Nanobody substitutions against Hsp20

The target is the heat shock protein Hsp20 from Desulfobulbaceae.

Target sequence: MDERSKRILLEKGMNRMARELGRRGINPMAGAWSVPTDIFETDQEFVVCLELAGVDPTAIQVIAEETRLTVSGERKYNFPAEVRRVHQLEIERGHFEKRISLPWPIDVAAAGTEFRQGFLVITMPKQRRRVTIPVSAG

Starting nanobody, numbered sequentially along the chain: QVQLQESGGGLVQPGGSLRLSCIASGRTSSIYTVGWFRQVPGKERTFVSGIGWNLNVMYYVNSVKGRFTISRDRAKNTVYLQMNSLKPEDTAVYYCAAKLRITRETYWGQGTQVTVSS

Predicted structure:
């Protein structure tokens, strides 16, 4: 493997490590990659969309709680056999973990997930709040 | 066309553990999600935890977070609820429910009693 290819591999590893250190400061060698994620809010729900192309959906773990969502798994994207040179390396691979805090509690019983065309879409209706209005002015 | 059978309930002291099982039979390929609900006499049945049949997606209400763990064994068509650090307020009849993907019909088990008392 030539010097340019070695530099590309080093740079990708360093960029992942720098993101992990800056975000967490916990495990510089873990190589956890940052899943591209959109979070939308409507009047009735939150919608979270994660770009996870090439991930086996049965290997994705989603833990949904009333104010928190945790998505984890692994993208197994191996190098081709007998690589002579690396000209560019941008596709993230290996372990990922995405933790999302929600500003309102969700109704976890009504939450749903769909994995379609490499996107994981998680739909989480907001909890309906019961409001007791006092009749006395105090 | 789906039948559910719960087991694993019983009497346990506060802080104890129980493992509930829910075995599904019939047209289990139609199941989208399986959940555990509980009911105290005179009150509505409430959701506790749920799991996707095909996707590894778990749902928990805050009152059981960190104490209960839901899991499944697809080969045995069985969903488990591991209940740790049990409290008297966990006392209820626990029901397994399966929601079907297409019809959105819900099938219920017969329930299993969990009693937490000293």
């Amino acid at each position: 493997m030539d010097e340019r290819s070695k530099r590309i591999l080093l740079e990708k590893g360093m960029n992942r490590m720098a993101r992990e250190l800056g975000r967490r400061g916990i495990n510089p060698m873990a190589g956890a990659w940052s899943v591209p994620t959109d979070i939308f809010e409507t009047d009735q729900e939150f919608v979270v969309c994660l770009e996870l192309a090439g991930v086996d959906p049965t290997a994705i773990q989603v833990i949904a709680e009333e104010t928190r969502l945790t998505v984890s798994g692994e993208r197994k994207y191996n190098f081709p056999a007998e690589v002579r040179r690396v000209h560019q390396l941008e596709i993230e691979r290996g372990h990922f973990e995405k933790r999302i805090s929600l500003p309102w509690p969700i109704d976890v019983a009504a939450a749903g997930t769909e994995f379609r065309q490499g996107f994981l879409v998680i739909t989480m209706p907001k909890q309906r709040r019961r409001v007791t209005i006092p009749v006395s002015a105090g | 066309q789906v039948q559910l059978q719960e087991s694993g309930g019983g009497l346990v002291q506060p802080g104890g553990s129980l493992r509930l099982s829910c075995i599904a039979s019939g047209r289990t390929s139609s199941i989208y999600t399986v959940g555990w609900f509980r009911q105290v006499p005179g009150k509505e049945r409430t959701f506790v935890s749920g799991i996707g049949w095909n996707l590894n997606v778990m749902y928990y209400v805050n009152s059981v977070k960190g104490r209960f763990t839901i899991s499944r064994d697809r080969a045995k068509n069985t969903v488990y609820l591991q209940m740790n650090s049990l409290k008297p307020e966990d006392t209820a009849v626990y029901y397994c429910a399966a929601k079907l993907r297409i019809t959105r019909e819900t099938y219920w088990g017969q329930g299993t009693q969990v009693t937490v008392s000293s």

None of these nanobodies has been made or assayed, so every structure and binding effect is a prediction.

The first mutant carries L55P in the nanobody's CDR2, and predicted binding is weaker. L55 rests against target P57 and T113, whereas the proline mutant cannot be placed reliably on the target. Proline has less reach than leucine and restricts the backbone, and either could disturb this contact. The starting sequence remains the working design.

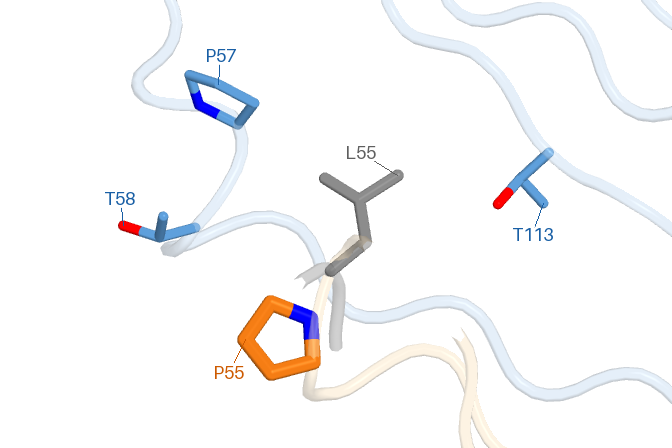
L55P overlaid on the earlier pose near target P57, T58 and T113, with the old side chain gray, the new one orange and target residues blue. Only one of the repeated predictions is pictured each time, with dashes for its possible hydrogen bonds; the discussion ignores those that don't recur across predictions.

M58K, also in CDR2, is strongly disfavored by the calculation. The methionine lies against target Q61, while its backbone hydrogen bonds to the backbones of target V62 and A64, much as neighboring strands pair in a sheet. With lysine, no dependable binding geometry emerges. The two side chains are similar in length, so the added charge is a plausible cause. M58 stays.

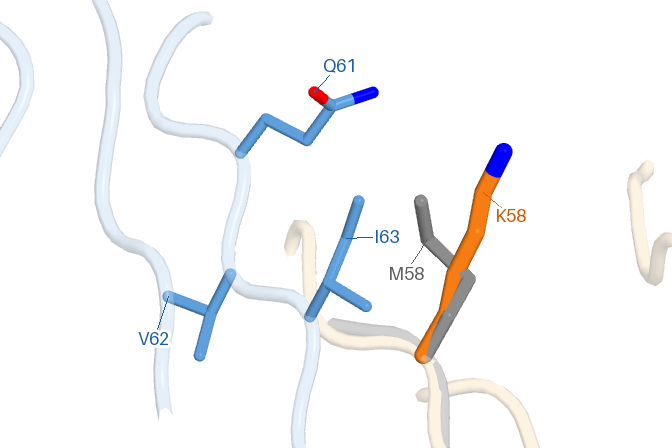
M58K overlaid on the earlier pose, with target Q61, V62 and I63.

With V57N in CDR2, predicted affinity falls sharply. Nanobody V57 touches target V62 and T113, and the asparagine mutant has no well-defined position on the target. Asparagine is polar and less inclined than valine to adopt a strand conformation, so it probably suits neither the contact with V62 nor the backbone pairing on either side.

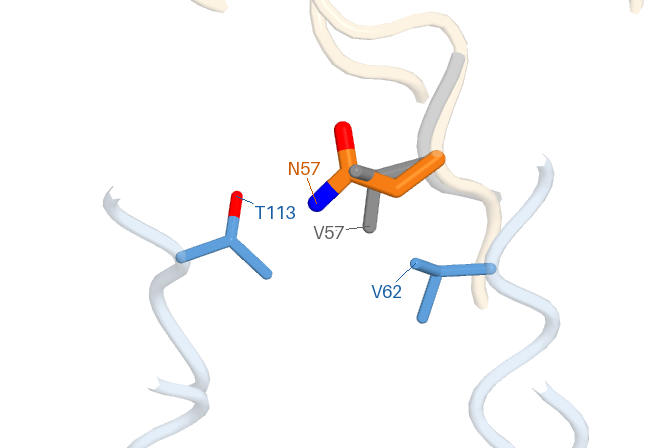
V57N overlaid on the earlier pose, with target V62 and T113.

V57Y puts an aromatic ring at the same position and is computed to be highly unfavorable. The valine's fit against target V62 and T113 again gives way to an uncertain complex. Tyrosine offers plenty of nonpolar surface, but the space may be too small for it. The working design keeps V57.

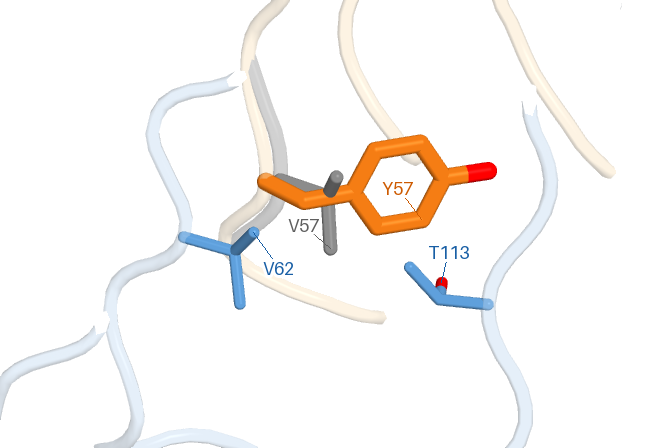
V57Y overlaid on the earlier pose, with target V62 and T113.

Predicted binding is greatly reduced by Y59S, at the end of CDR2. The tyrosine covers target A64 and A111, and with serine the model does not settle on a binding mode. Alanines present little more than a methyl group, so a broad ring is likely useful for covering them, which serine is too short to do. The substitution is dropped.

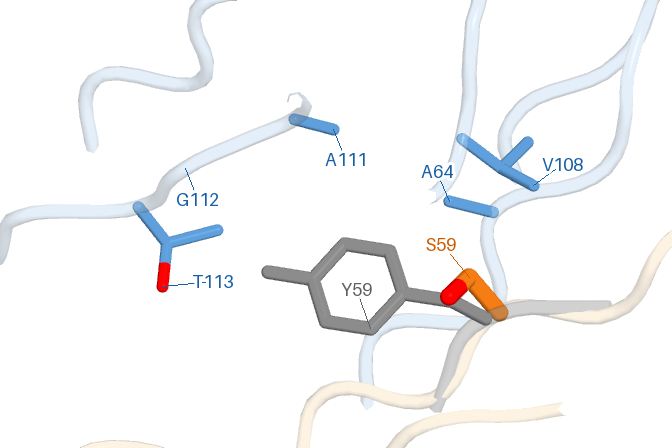
Y59S overlaid on the earlier pose, with target A64, V108, A111, G112 and T113.

For N56V in CDR2, predicted binding is much stronger. The asparagine's only steady contact is a hydrogen bond between its backbone and that of target V62. Valine keeps this bond and adds contact with target Q61. Its branched side chain may lie well along the glutamine's methylene groups, and its preference for strands may also steady the backbone pairing. N56V enters the working design.

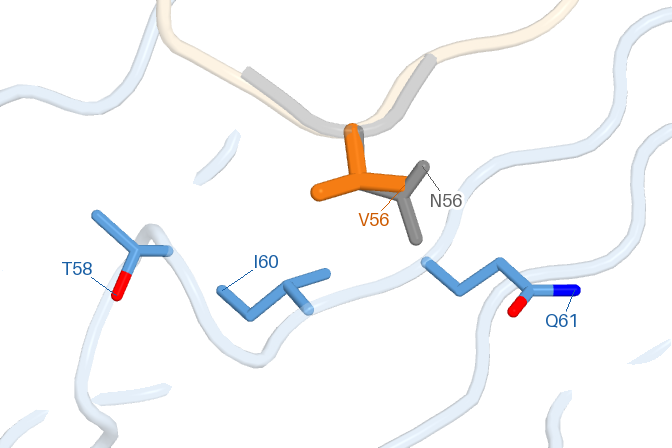
N56V with target T58, I60 and Q61.

The next mutant adds T33R in CDR1, and predicted affinity rises. The threonine has no lasting contact with the target, whereas arginine hydrogen bonds to the backbone of target A109 and A111. A long side chain tipped with hydrogen bond donors is well suited to reaching the carbonyl oxygens around this short helix. A hydrogen bond from nanobody Y59 to target T113 is lost, apparently at a cost smaller than the gain. The working design now carries N56V and T33R.

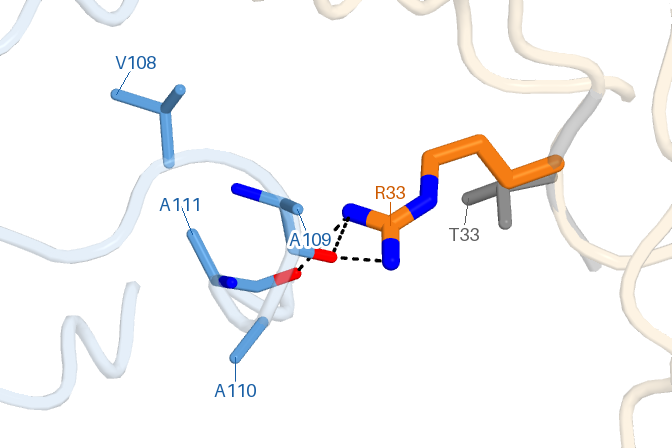
T33R with target V108, A109, A110 and A111.

M58L in CDR2 is computed to be very unfavorable. Leucine preserves the backbone hydrogen bonds to target V62 and A64, but its side chain meets target I63 instead of Q61. Since leucine is nonpolar too, hydrophobicity alone seems insufficient here, and methionine's unbranched, flexible chain may be what lets it lie against Q61. M58 is retained.

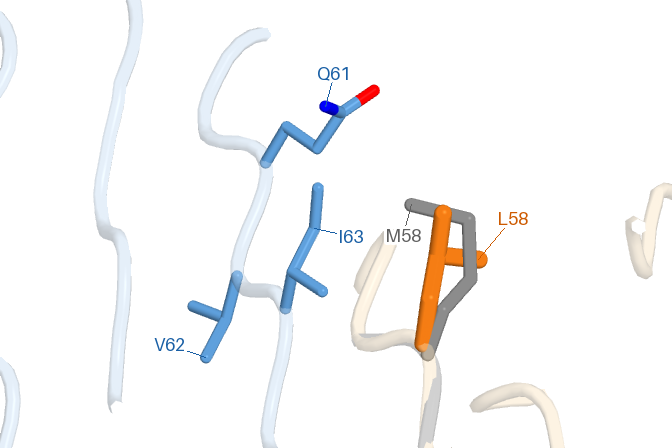
M58L with target Q61, V62 and I63.

Predicted binding drops steeply with L55E in CDR2. In the current working design, L55 sits against target P57 and F115, while glutamate makes no persistent contact with the target. A carboxylate is a poor partner for those nonpolar rings. Together with the proline mutant, this suggests that the position needs a nonpolar side chain with enough reach, and L55 stays.

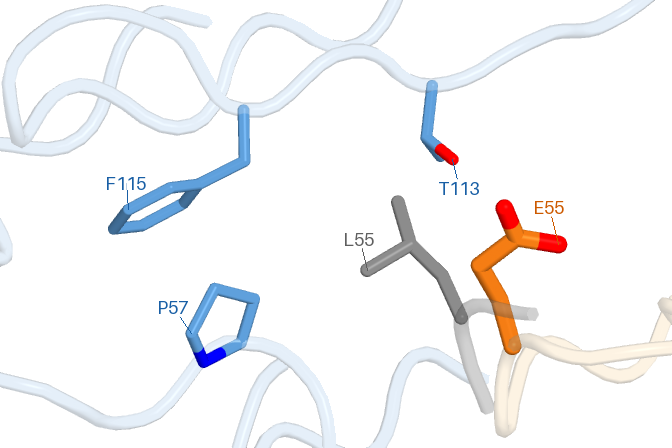
L55E with target P57, T113 and F115.

The calculation strongly disfavors R33V in CDR1. Arginine hydrogen bonds to the backbone of target A109 and A111, which a valine side chain cannot do, and the mutant's placement on the target becomes uncertain. Loss of those bonds may be only part of the reason, since the similarly sized threonine managed without them.

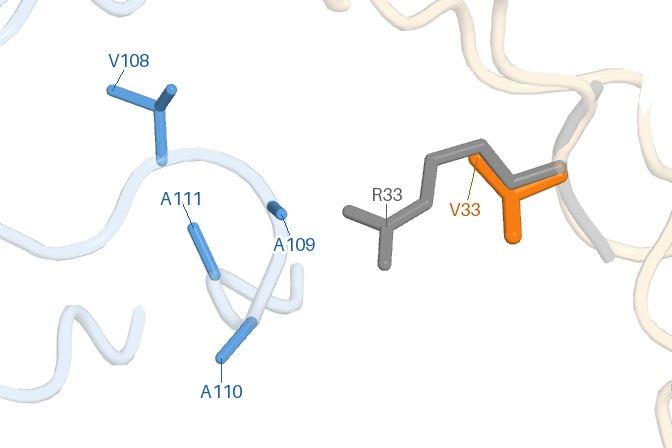
R33V overlaid on the earlier pose, with target V108, A109, A110 and A111.

With V57T in CDR2, predicted binding is much weaker. Threonine has nearly the shape of valine, keeps the contacts with target V62 and T113, and even adds a hydrogen bond to T113. The contacts alone therefore do not explain the loss. One possibility is that shielding a hydroxyl from water beside V62 costs more than the new bond returns. The working design is unchanged.

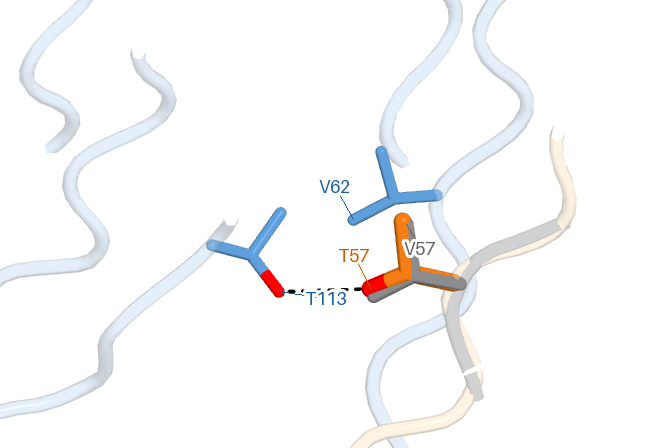
V57T with target V62 and T113.

M58K is tried again, now alongside N56V and T33R, and predicted affinity falls a long way. This time the complex is defined well enough to read: the backbone hydrogen bonds to target V62 and A64 survive, but the contact with Q61 disappears. Leucine loses the same contact, which points to methionine's fit against Q61 as the important feature, beyond any effect of charge. M58 stays in place.

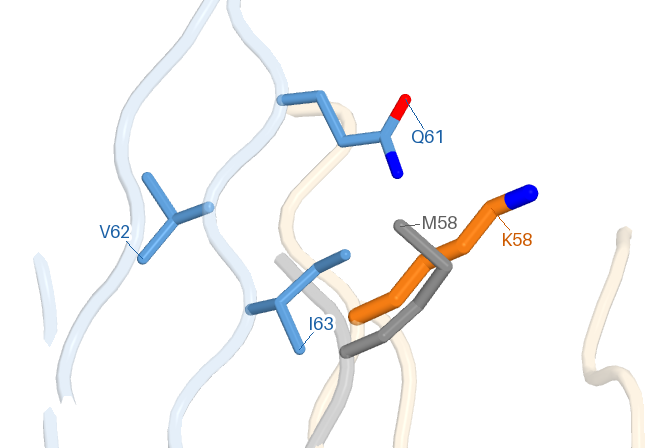
M58K with target Q61, V62 and I63.

R33A in CDR1 leaves predicted binding greatly reduced. Alanine cannot supply arginine's hydrogen bonds to the backbone of target A109 and A111, and no reliable arrangement of the complex is found. Both small nonpolar replacements fare badly, consistent with a position that benefits from length and hydrogen bond donors. R33 is kept.

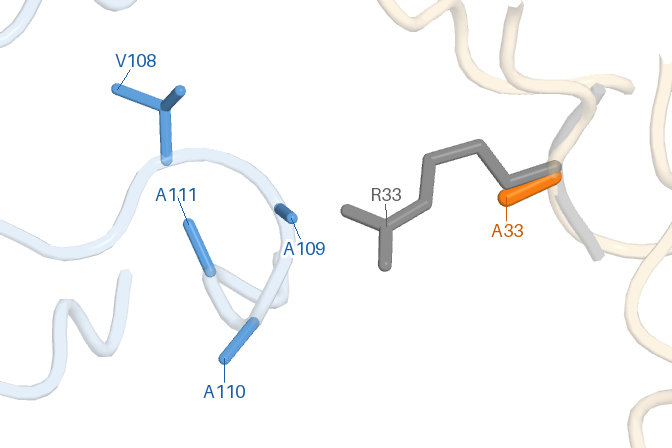
R33A overlaid on the earlier pose, with target V108, A109, A110 and A111.

G52E in CDR2 is favored by the calculation. Glycine has no side chain and no regular contact with the target. Glutamate reaches target T113, lies against it and hydrogen bonds to both its backbone and its side chain, where an amide NH and a hydroxyl are natural partners for a carboxylate. Nanobody R33 also gains a hydrogen bond to the backbone of target V108, so some of the benefit may be indirect. G52E joins N56V and T33R in the working design.

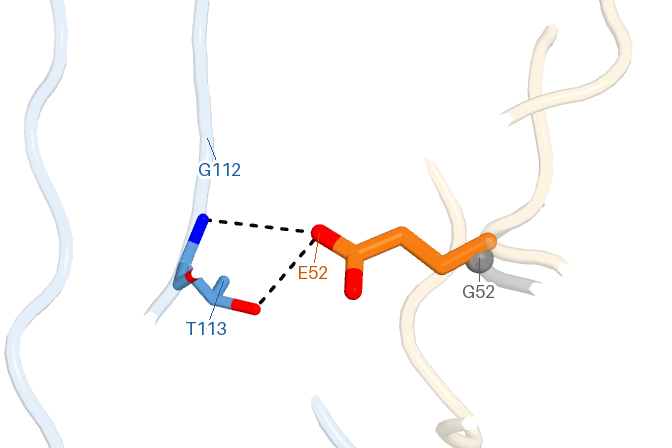
G52E with target G112 and T113.

V57I lengthens the CDR2 valine by one carbon, and predicted binding is far weaker. Isoleucine still touches target V62 and T113, but the surrounding contacts shift. Nanobody E52 loses its close fit against T113 and its hydrogen bond to that residue's backbone, and R33 loses its bond to the backbone of target V108. New contacts from nanobody L55 to target T58 and from nanobody N62 to the backbone of target E66 evidently do not compensate. The extra bulk probably crowds a snug site, in keeping with the tyrosine result, and V57 is retained.

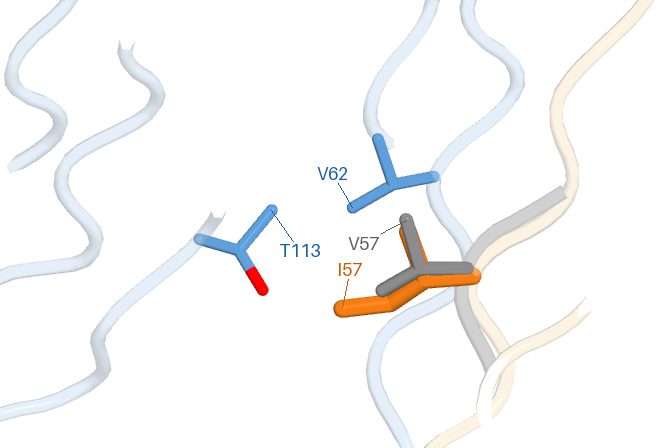
V57I with target V62 and T113.

The best design overall carries T33R, G52E and N56V. Its predicted binding is much stronger than that of the starting nanobody, and its interface is modelled with confidence.

Final sequence: QVQLQESGGGLVQPGGSLRLSCIASGRTSSIYRVGWFRQVPGKERTFVSGIEWNLVVMYYVNSVKGRFTISRDRAKNTVYLQMNSLKPEDTAVYYCAAKLRITRETYWGQGTQVTVSS

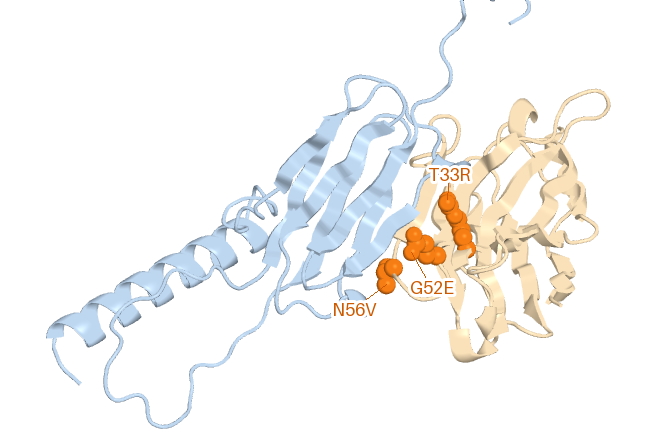
The final complex, with the target pale blue, the nanobody pale orange and side chains that differ from the start shown as orange spheres.

Against this target, the predictions favor a binder that pairs its backbone with the strand from Q61 to A64, as nanobody V56, M58 and Y60 do. Along that stretch they favor valine at 56 and a flexible methionine at 58, both against target Q61, and a small nonpolar valine at 57 against target V62 and T113. On either side, they favor leucine at 55 against target P57 and a broad tyrosine at 59 over target A64, V108 and A111.

The favored polar side chains are those that reach exposed target backbone: arginine at 33 for V108, A109 and A111, and glutamate at 52 for T113. Other nanobody residues complete the modelled interface, although they are not varied here. Y32 hydrogen bonds to the backbone of target T113, F47 covers target V108 and A109, Y60 touches target I63, N62 engages target E66, and K65 forms a salt bridge with target E65 while lying close to the like charge of target R68.

The predictions argue against proline or glutamate at 55, polar or larger side chains at 57, lysine or leucine at 58, serine at 59 and small nonpolar residues at 33. Even conservative changes at 57 and 58 are computed to be costly, so exact shape appears to matter there as much as general chemistry.